Interviewer: The target is 30S ribosomal protein S23 from Bacillaceae: MQLTKKDVSNPREQEVYKRALRFRRDIYAIVKDFPKIEKYNMCDQMRRASASVPANFSEGYRNHYYGKERDRLNTALGSTAEIQAFLDMAIMENYISEEQYRKLDDDAEVIFGILLARIKEIDKVLEKEGQGEEE

The starting nanobody, numbered sequentially, is: EVQLVESGGGLVQPGGSLRLSCAASGYTFSIKATGWYRQAPGKGREFVAAIRWNGATAYADSVKGRFTISRDNSKNTVYLQMNSLRAEDTAVYYCAARLSPDYGKPYWGQGTQVTVSS

In silico complex, binder last:
Amino acid sequence: MQLTKKDVSNPREQEVYKRALRFRRDIYAIVKDFPKIEKYNMCDQMRRASASVPANFSEGYRNHYYGKERDRLNTALGSTAEIQAFLDMAIMENYISEEQYRKLDDDAEVIFGILLARIKEIDKVLEKEGQGEEE
Amino acid sequence: EVQLVESGGGLVQPGGSLRLSCAASGYTFSIKATGWYRQAPGKGREFVAAIRWNGATAYADSVKGRFTISRDNSKNTVYLQMNSLRAEDTAVYYCAARLSPDYGKPYWGQGTQVTVSS
Repeated sequence: MQLTKKDVSNPREQEVYKRALRFRRDIYAIVKDFPKIEKYNMCDQMRRASASVPANFSEGYRNHYYGKERDRLNTALGSTAEIQAFLDMAIMENYISEEQYRKLDDDAEVIFGILLARIKEIDKVLEKEGQGEEE
Repeated sequence: EVQLVESGGGLVQPGGSLRLSCAASGYTFSIKATGWYRQAPGKGREFVAAIRWNGATAYADSVKGRFTISRDNSKNTVYLQMNSLRAEDTAVYYCAARLSPDYGKPYWGQGTQVTVSS
């Protein structure tokens, strides 16, 4: 059974959304300097993953159902983690500097933490509804 | 001293499978990330797949759905299962790893040859 959300608000005012847009911009910028062999490989993958984060957050935030929001948040969470794996590989080949790596990895960790916290909040809401439906 | 040793390469027909191994020795705790790159003759080294200490993975689009990276922490070994191999997968495959503490230089293996040919 899908529990509905009382209010469907604008995601553009949420801090995590703003952070995700800046993160996407930064990823798009740094991949421009990667070697040509990665242009349609790591670069494309990193762009798509970074764009996925704000898109899935927004879709979930505006969704009428808590369960559907949770699914979108989990996809955004996974994309954030995937970008961190790409960043680890990029620094291994010196495609990015240690300074760039630390900033971007730190930014991703913040986004990850906010997304996970919202997922946990939704889990508590869904747990309470399941208990309340015993009648 | 940390060493990475790749194994499992060889000659295989199109559509076949191979499993590459990357065994770490000399420093077995605190591997932060391990991944695979490949280099075909006359080309630069390109990303293939990665796995982080927390299990997060990333793949090149060209291998997604065909290759699977995994880790066995008890053996300090990372695997690359390569299915549905194609001629364009022919390359020397290199394992690379970053260890803790966070800012150490990466370690690279010597590479293992994978040849996909009829």

Designer: All structures and outcomes here are computed, with no affinity ever measured.

Interviewer: The first mutant changes W to Y at position 53, a CDR2 residue with no steady target contact. Which way does that push binding?

Designer: Upward, in the prediction, so it becomes the current lead. The tyrosine only grazes target E109, and binder D61 now sits near the like-charged target D44. Neither explains the gain.

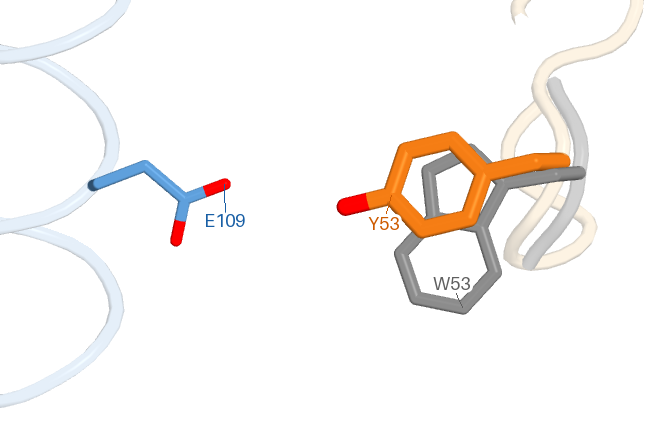
W to Y at position 53 near target E109, with the old side chain gray, the new one orange and target residues blue. The close-ups each come from a single predicted structure, whose polar contacts are dashed; the discussion ignores those that don't recur across predictions.

Interviewer: Next come A to S at 58 in CDR2 and Y to R at 103 in CDR3. They rest against target F86 and Y101, respectively. Does binding survive intact?

Designer: No, predicted binding weakens sharply, with no reliable pose. A hydroxyl may suit the phenylalanine poorly, or the lost ring may matter; the pair can't be separated.

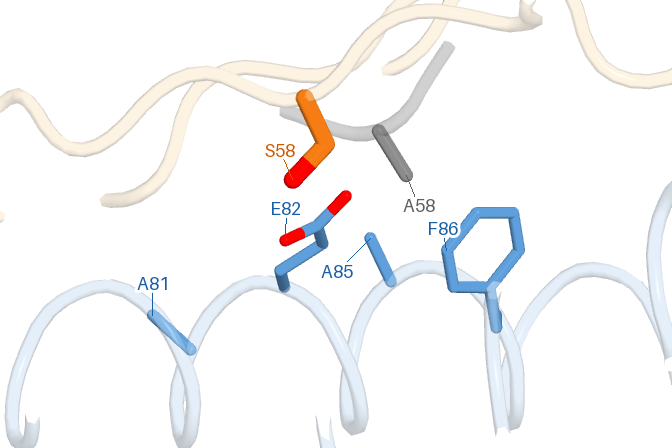
A to S at position 58, with target A81, E82, A85 and F86.

Interviewer: Take R to H at 52 with T to N at 57, both in CDR2. R52 lies against target Q84, A85 and D88 and forms salt bridges with D88 and D105, while T57 brushes E82 and A85. Does this weaken or strengthen binding?

Designer: It weakens predicted binding greatly, leaving no convincing complex. Histidine is short and mostly uncharged, so it probably can't bridge the aspartates, though the asparagine may contribute.

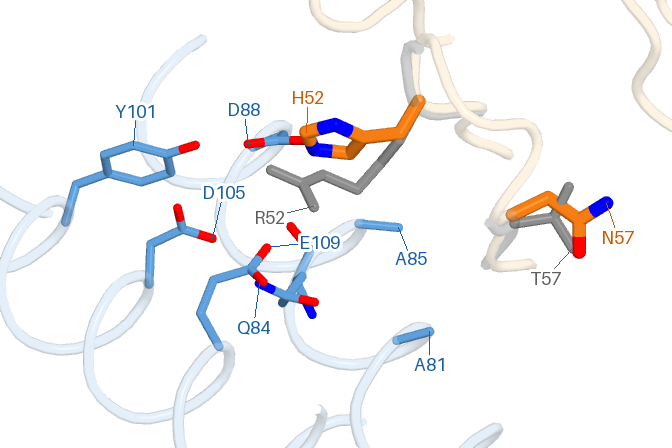
R to H at 52 and T to N at 57, overlaid on the lead's pose near target A85, D88 and D105.

Interviewer: Choose a label, beneficial, detrimental or neutral, for F to S at 29 with T to A at 57. F29, in CDR1, has no steady target contact, and T57 has only those light ones.

Designer: Strongly detrimental, as modelled; the placement becomes uncertain. The contacts don't explain it. F29 might support its loop from within, but neither mutation is isolated.

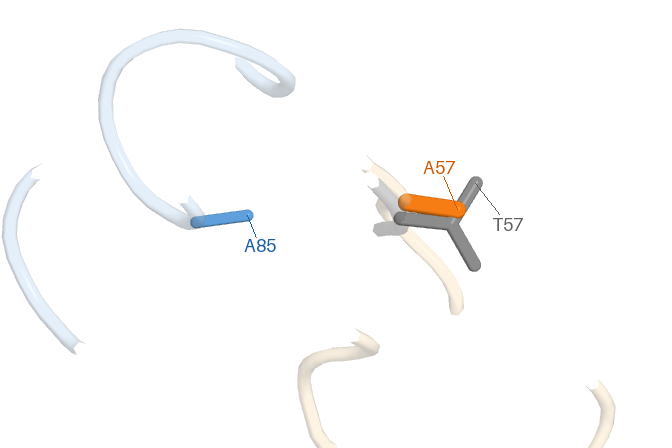
T to A at position 57, beside target A85.

Interviewer: Is R to L at 52 with P to D at 106 harmful or helpful? R52 holds the two aspartates, and P106, in CDR3, leans on target M92.

Designer: Very harmful, apparently: the prediction finds no dependable pose. Leucine can't form salt bridges, and aspartate brings charge to a hydrophobic contact. Either could be responsible.

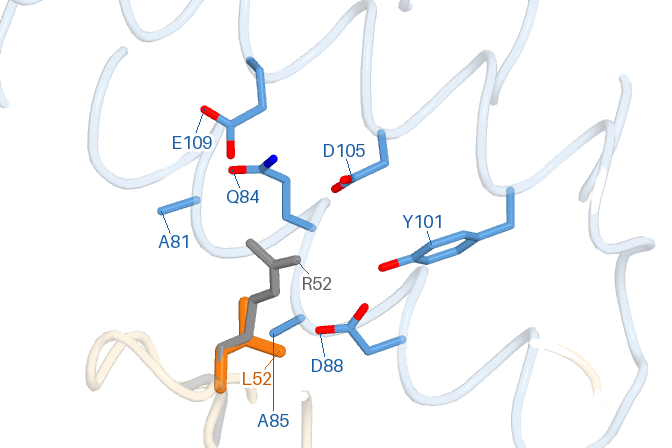
R to L at position 52, overlaid on the lead's pose near target Q84, D88 and D105.

Interviewer: Where does R to K at 52 alone send binding, given those salt bridges to target D88 and D105?

Designer: Steeply downward in the model, again without a trustworthy pose. Positive charge alone is evidently insufficient. Arginine's broad, flat guanidinium group can hydrogen-bond in several directions, which probably lets it serve both aspartates.

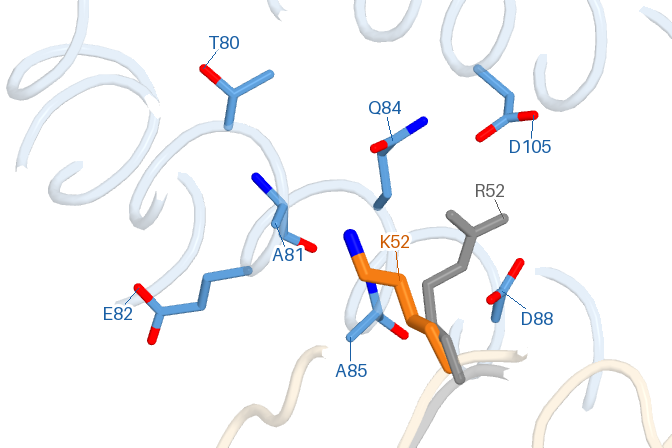
R to K at position 52, overlaid on the lead's pose near target Q84, D88 and D105.

Interviewer: G104 in CDR3 just reaches target E98. Does binding survive G to K at 104 intact?

Designer: No, it's predicted to weaken. The lysine still only grazes that glutamate. Binder R98 loses target I91 and its salt bridge to E98, engaging D88 and Y101 instead. Replacing a flexible glycine may rearrange the loop.

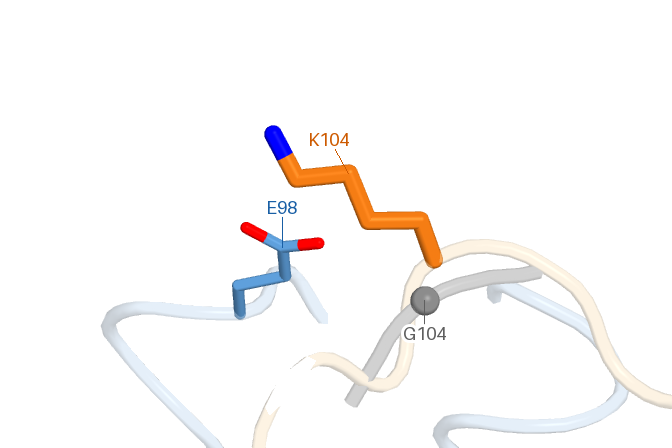
G to K at position 104, beside target E98.

Interviewer: Consider A to L at 33 in CDR1 with P to I at 106. The alanine sits against target D88, the proline against M92. Weaker or stronger?

Designer: Much weaker, by prediction, with no settled binding mode. Leucine may crowd a tight space, or CDR3 may need proline's rigidity.

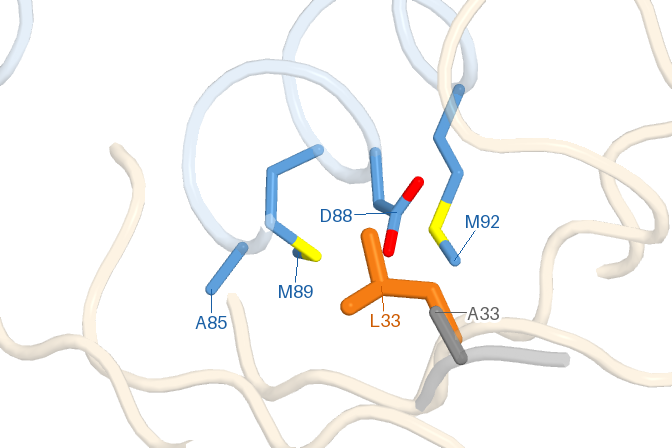
A to L at position 33, overlaid on the lead's pose near target A85, D88, M89 and M92.

Interviewer: How would you label R to I at 98? This CDR3 arginine contacts target I91 and M92 and pairs with target E98.

Designer: Beneficial in the prediction, and it becomes the current lead. Isoleucine nestles against target D88, I91, M92 and Y101. Fitting that largely hydrophobic patch seems to outweigh both the lost salt bridge and a new like-charge approach between binder D102 and target E98.

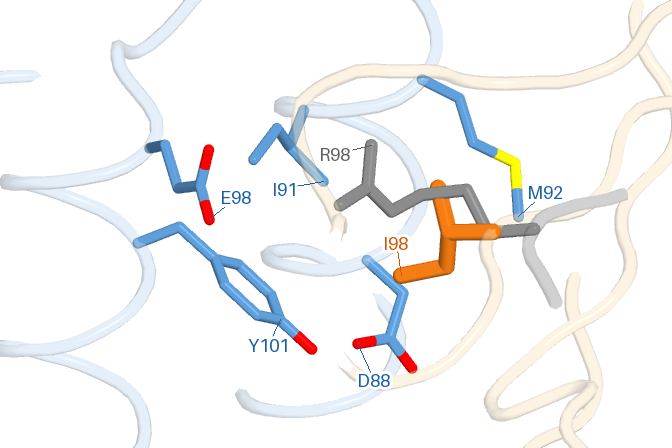
R to I at position 98, with target D88, I91, M92, E98 and Y101.

Interviewer: K32 in CDR1 forms a salt bridge with target D105. Does K to H at 32 harm or help?

Designer: It apparently harms predicted binding. Histidine hydrogen-bonds to target Y101, probably a poor exchange for the charge pair. Elsewhere, binder K64 gains a hydrogen bond to target Q45, while binder D61 loses its backbone bond there.

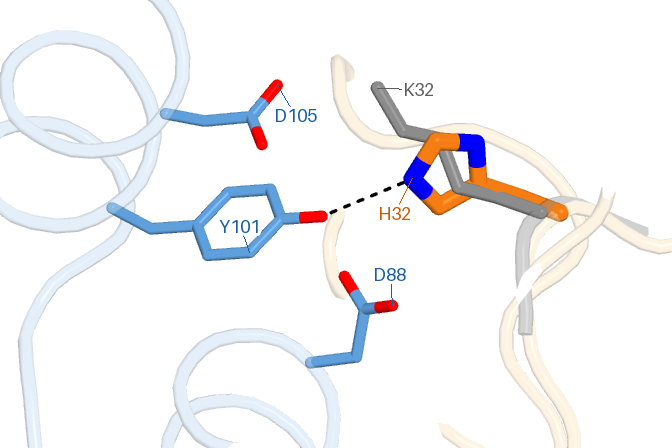
K to H at position 32, with target D88, Y101 and D105.

Interviewer: In CDR2, try T to K at 57 with Y to L at 59. T57 skims target E82 and A85, and Y59's backbone hydrogen-bonds to target Q45. Which way does binding move?

Designer: Upward, as computed, making this the current lead. Both positions keep their contacts, and binder D61 adds a hydrogen bond to target Q45. Lysine might also suit the nearby acidic E82, but no salt bridge appears, and neither mutation can take sole credit.

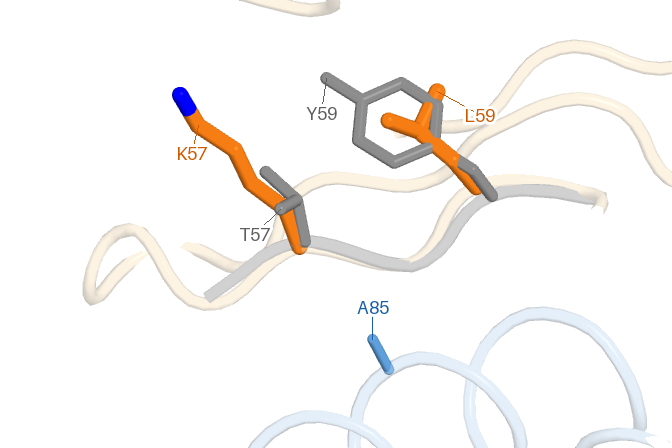
T to K at 57 and Y to L at 59, with target A85.

Interviewer: G35 in CDR1 lightly touches target M89 and M92. Does binding come through G to K at 35 intact?

Designer: No, it falls drastically in the prediction, and no credible pose remains. A long, charged side chain likely finds neither room nor a partner among those methionines.

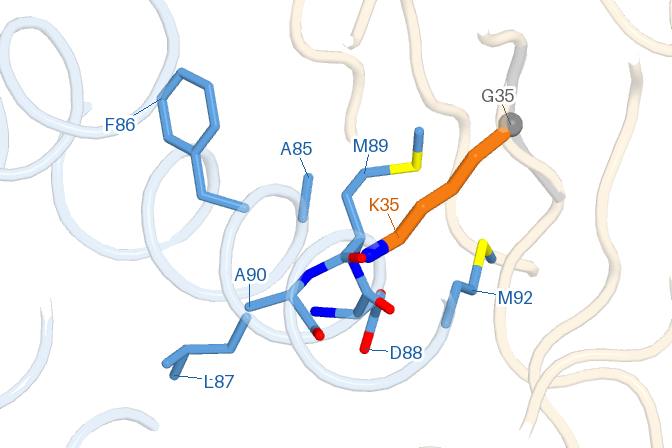
G to K at position 35, overlaid on the lead's pose near target D88, M89 and M92.

Interviewer: R52 now hydrogen-bonds to target Y101 as well as bridging D88 and D105. Does R to E at 52 weaken or strengthen binding?

Designer: It weakens modelled binding severely, with no reliable arrangement. Glutamate would repel both aspartates. Since even lysine fares badly, the site appears to need arginine's shape along with its charge.

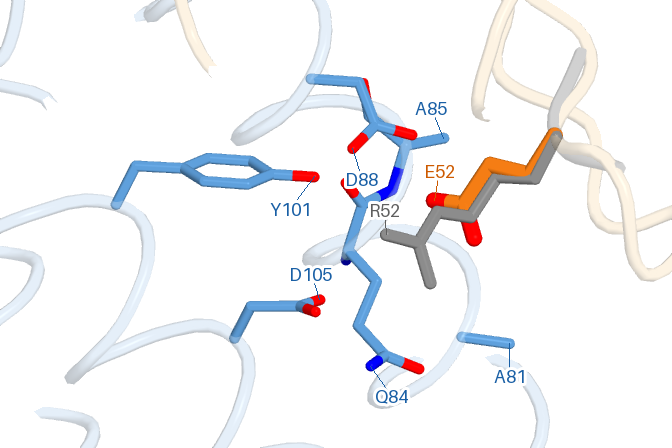
R to E at position 52, overlaid on the lead's pose near target D88, Y101 and D105.

Interviewer: Pick a label for A to L at 96 with P to G at 106. Both CDR3 residues press against target M92.

Designer: Heavily predicted as a loss, so very detrimental. Leucine reaches target M89 and M92, but glycine hardly meets M92. Binder Y37 loses M92, I98 loses I91, and D61 loses a hydrogen bond to Q45. Extra bulk, a looser loop or both may disturb the fit.

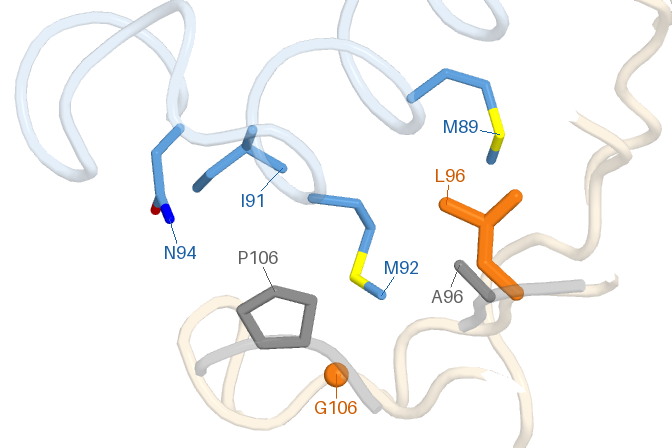
A to L at 96 and P to G at 106, with target M89, I91, M92 and N94.

Interviewer: Y103 lies against target Y101 and R102. Is Y to K at 103 harmful or helpful?

Designer: Harmful, going by the prediction. Lysine only brushes target E98 and Y101. Binder K32 gains a hydrogen bond to Y101, but R52 loses its own, and binder P101 loses its backbone bond to target R102. The flat ring probably steadies this edge.

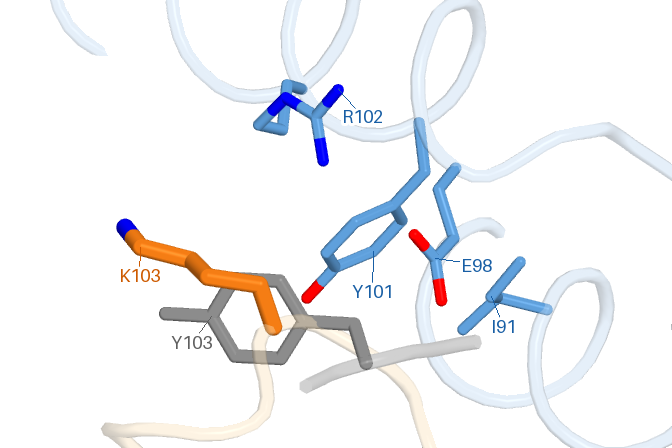
Y to K at position 103, with target I91, E98, Y101 and R102.

Interviewer: Which design is best overall?

Designer: The one carrying Y53, K57, L59 and I98. Its modelled interface is confident, and its predicted binding is far better than the starting design's: EVQLVESGGGLVQPGGSLRLSCAASGYTFSIKATGWYRQAPGKGREFVAAIRYNGAKALADSVKGRFTISRDNSKNTVYLQMNSLRAEDTAVYYCAAILSPDYGKPYWGQGTQVTVSS

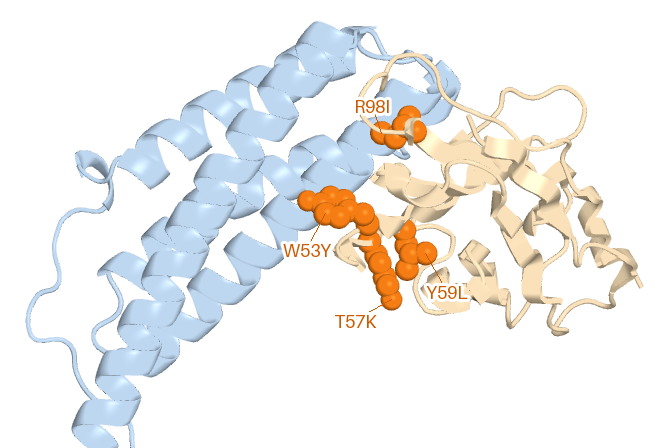
The final complex, target pale blue and binder pale orange, with side chains that differ from the start as orange spheres.

Interviewer: What does this target want from a binder?

Designer: The predictions favor positive charge facing target D88 and D105, specifically arginine at binder position 52, supported by lysine at 32. They favor hydrophobic cover for target F86, M89, I91 and M92, supplied by binder Y37, F47, I98, P106 and W108, and tyrosine at 103 against target Y101. Binder R45 pairs with target E93, and D61 with R48 and Q45, though these framework residues go untested.

The predictions argue against replacing R52 or putting lysine at binder positions 35, 103 or 104. Keeping the small alanines at 33, 58 and 96 and the proline at 106 also looks safer, but that evidence comes only from paired mutations.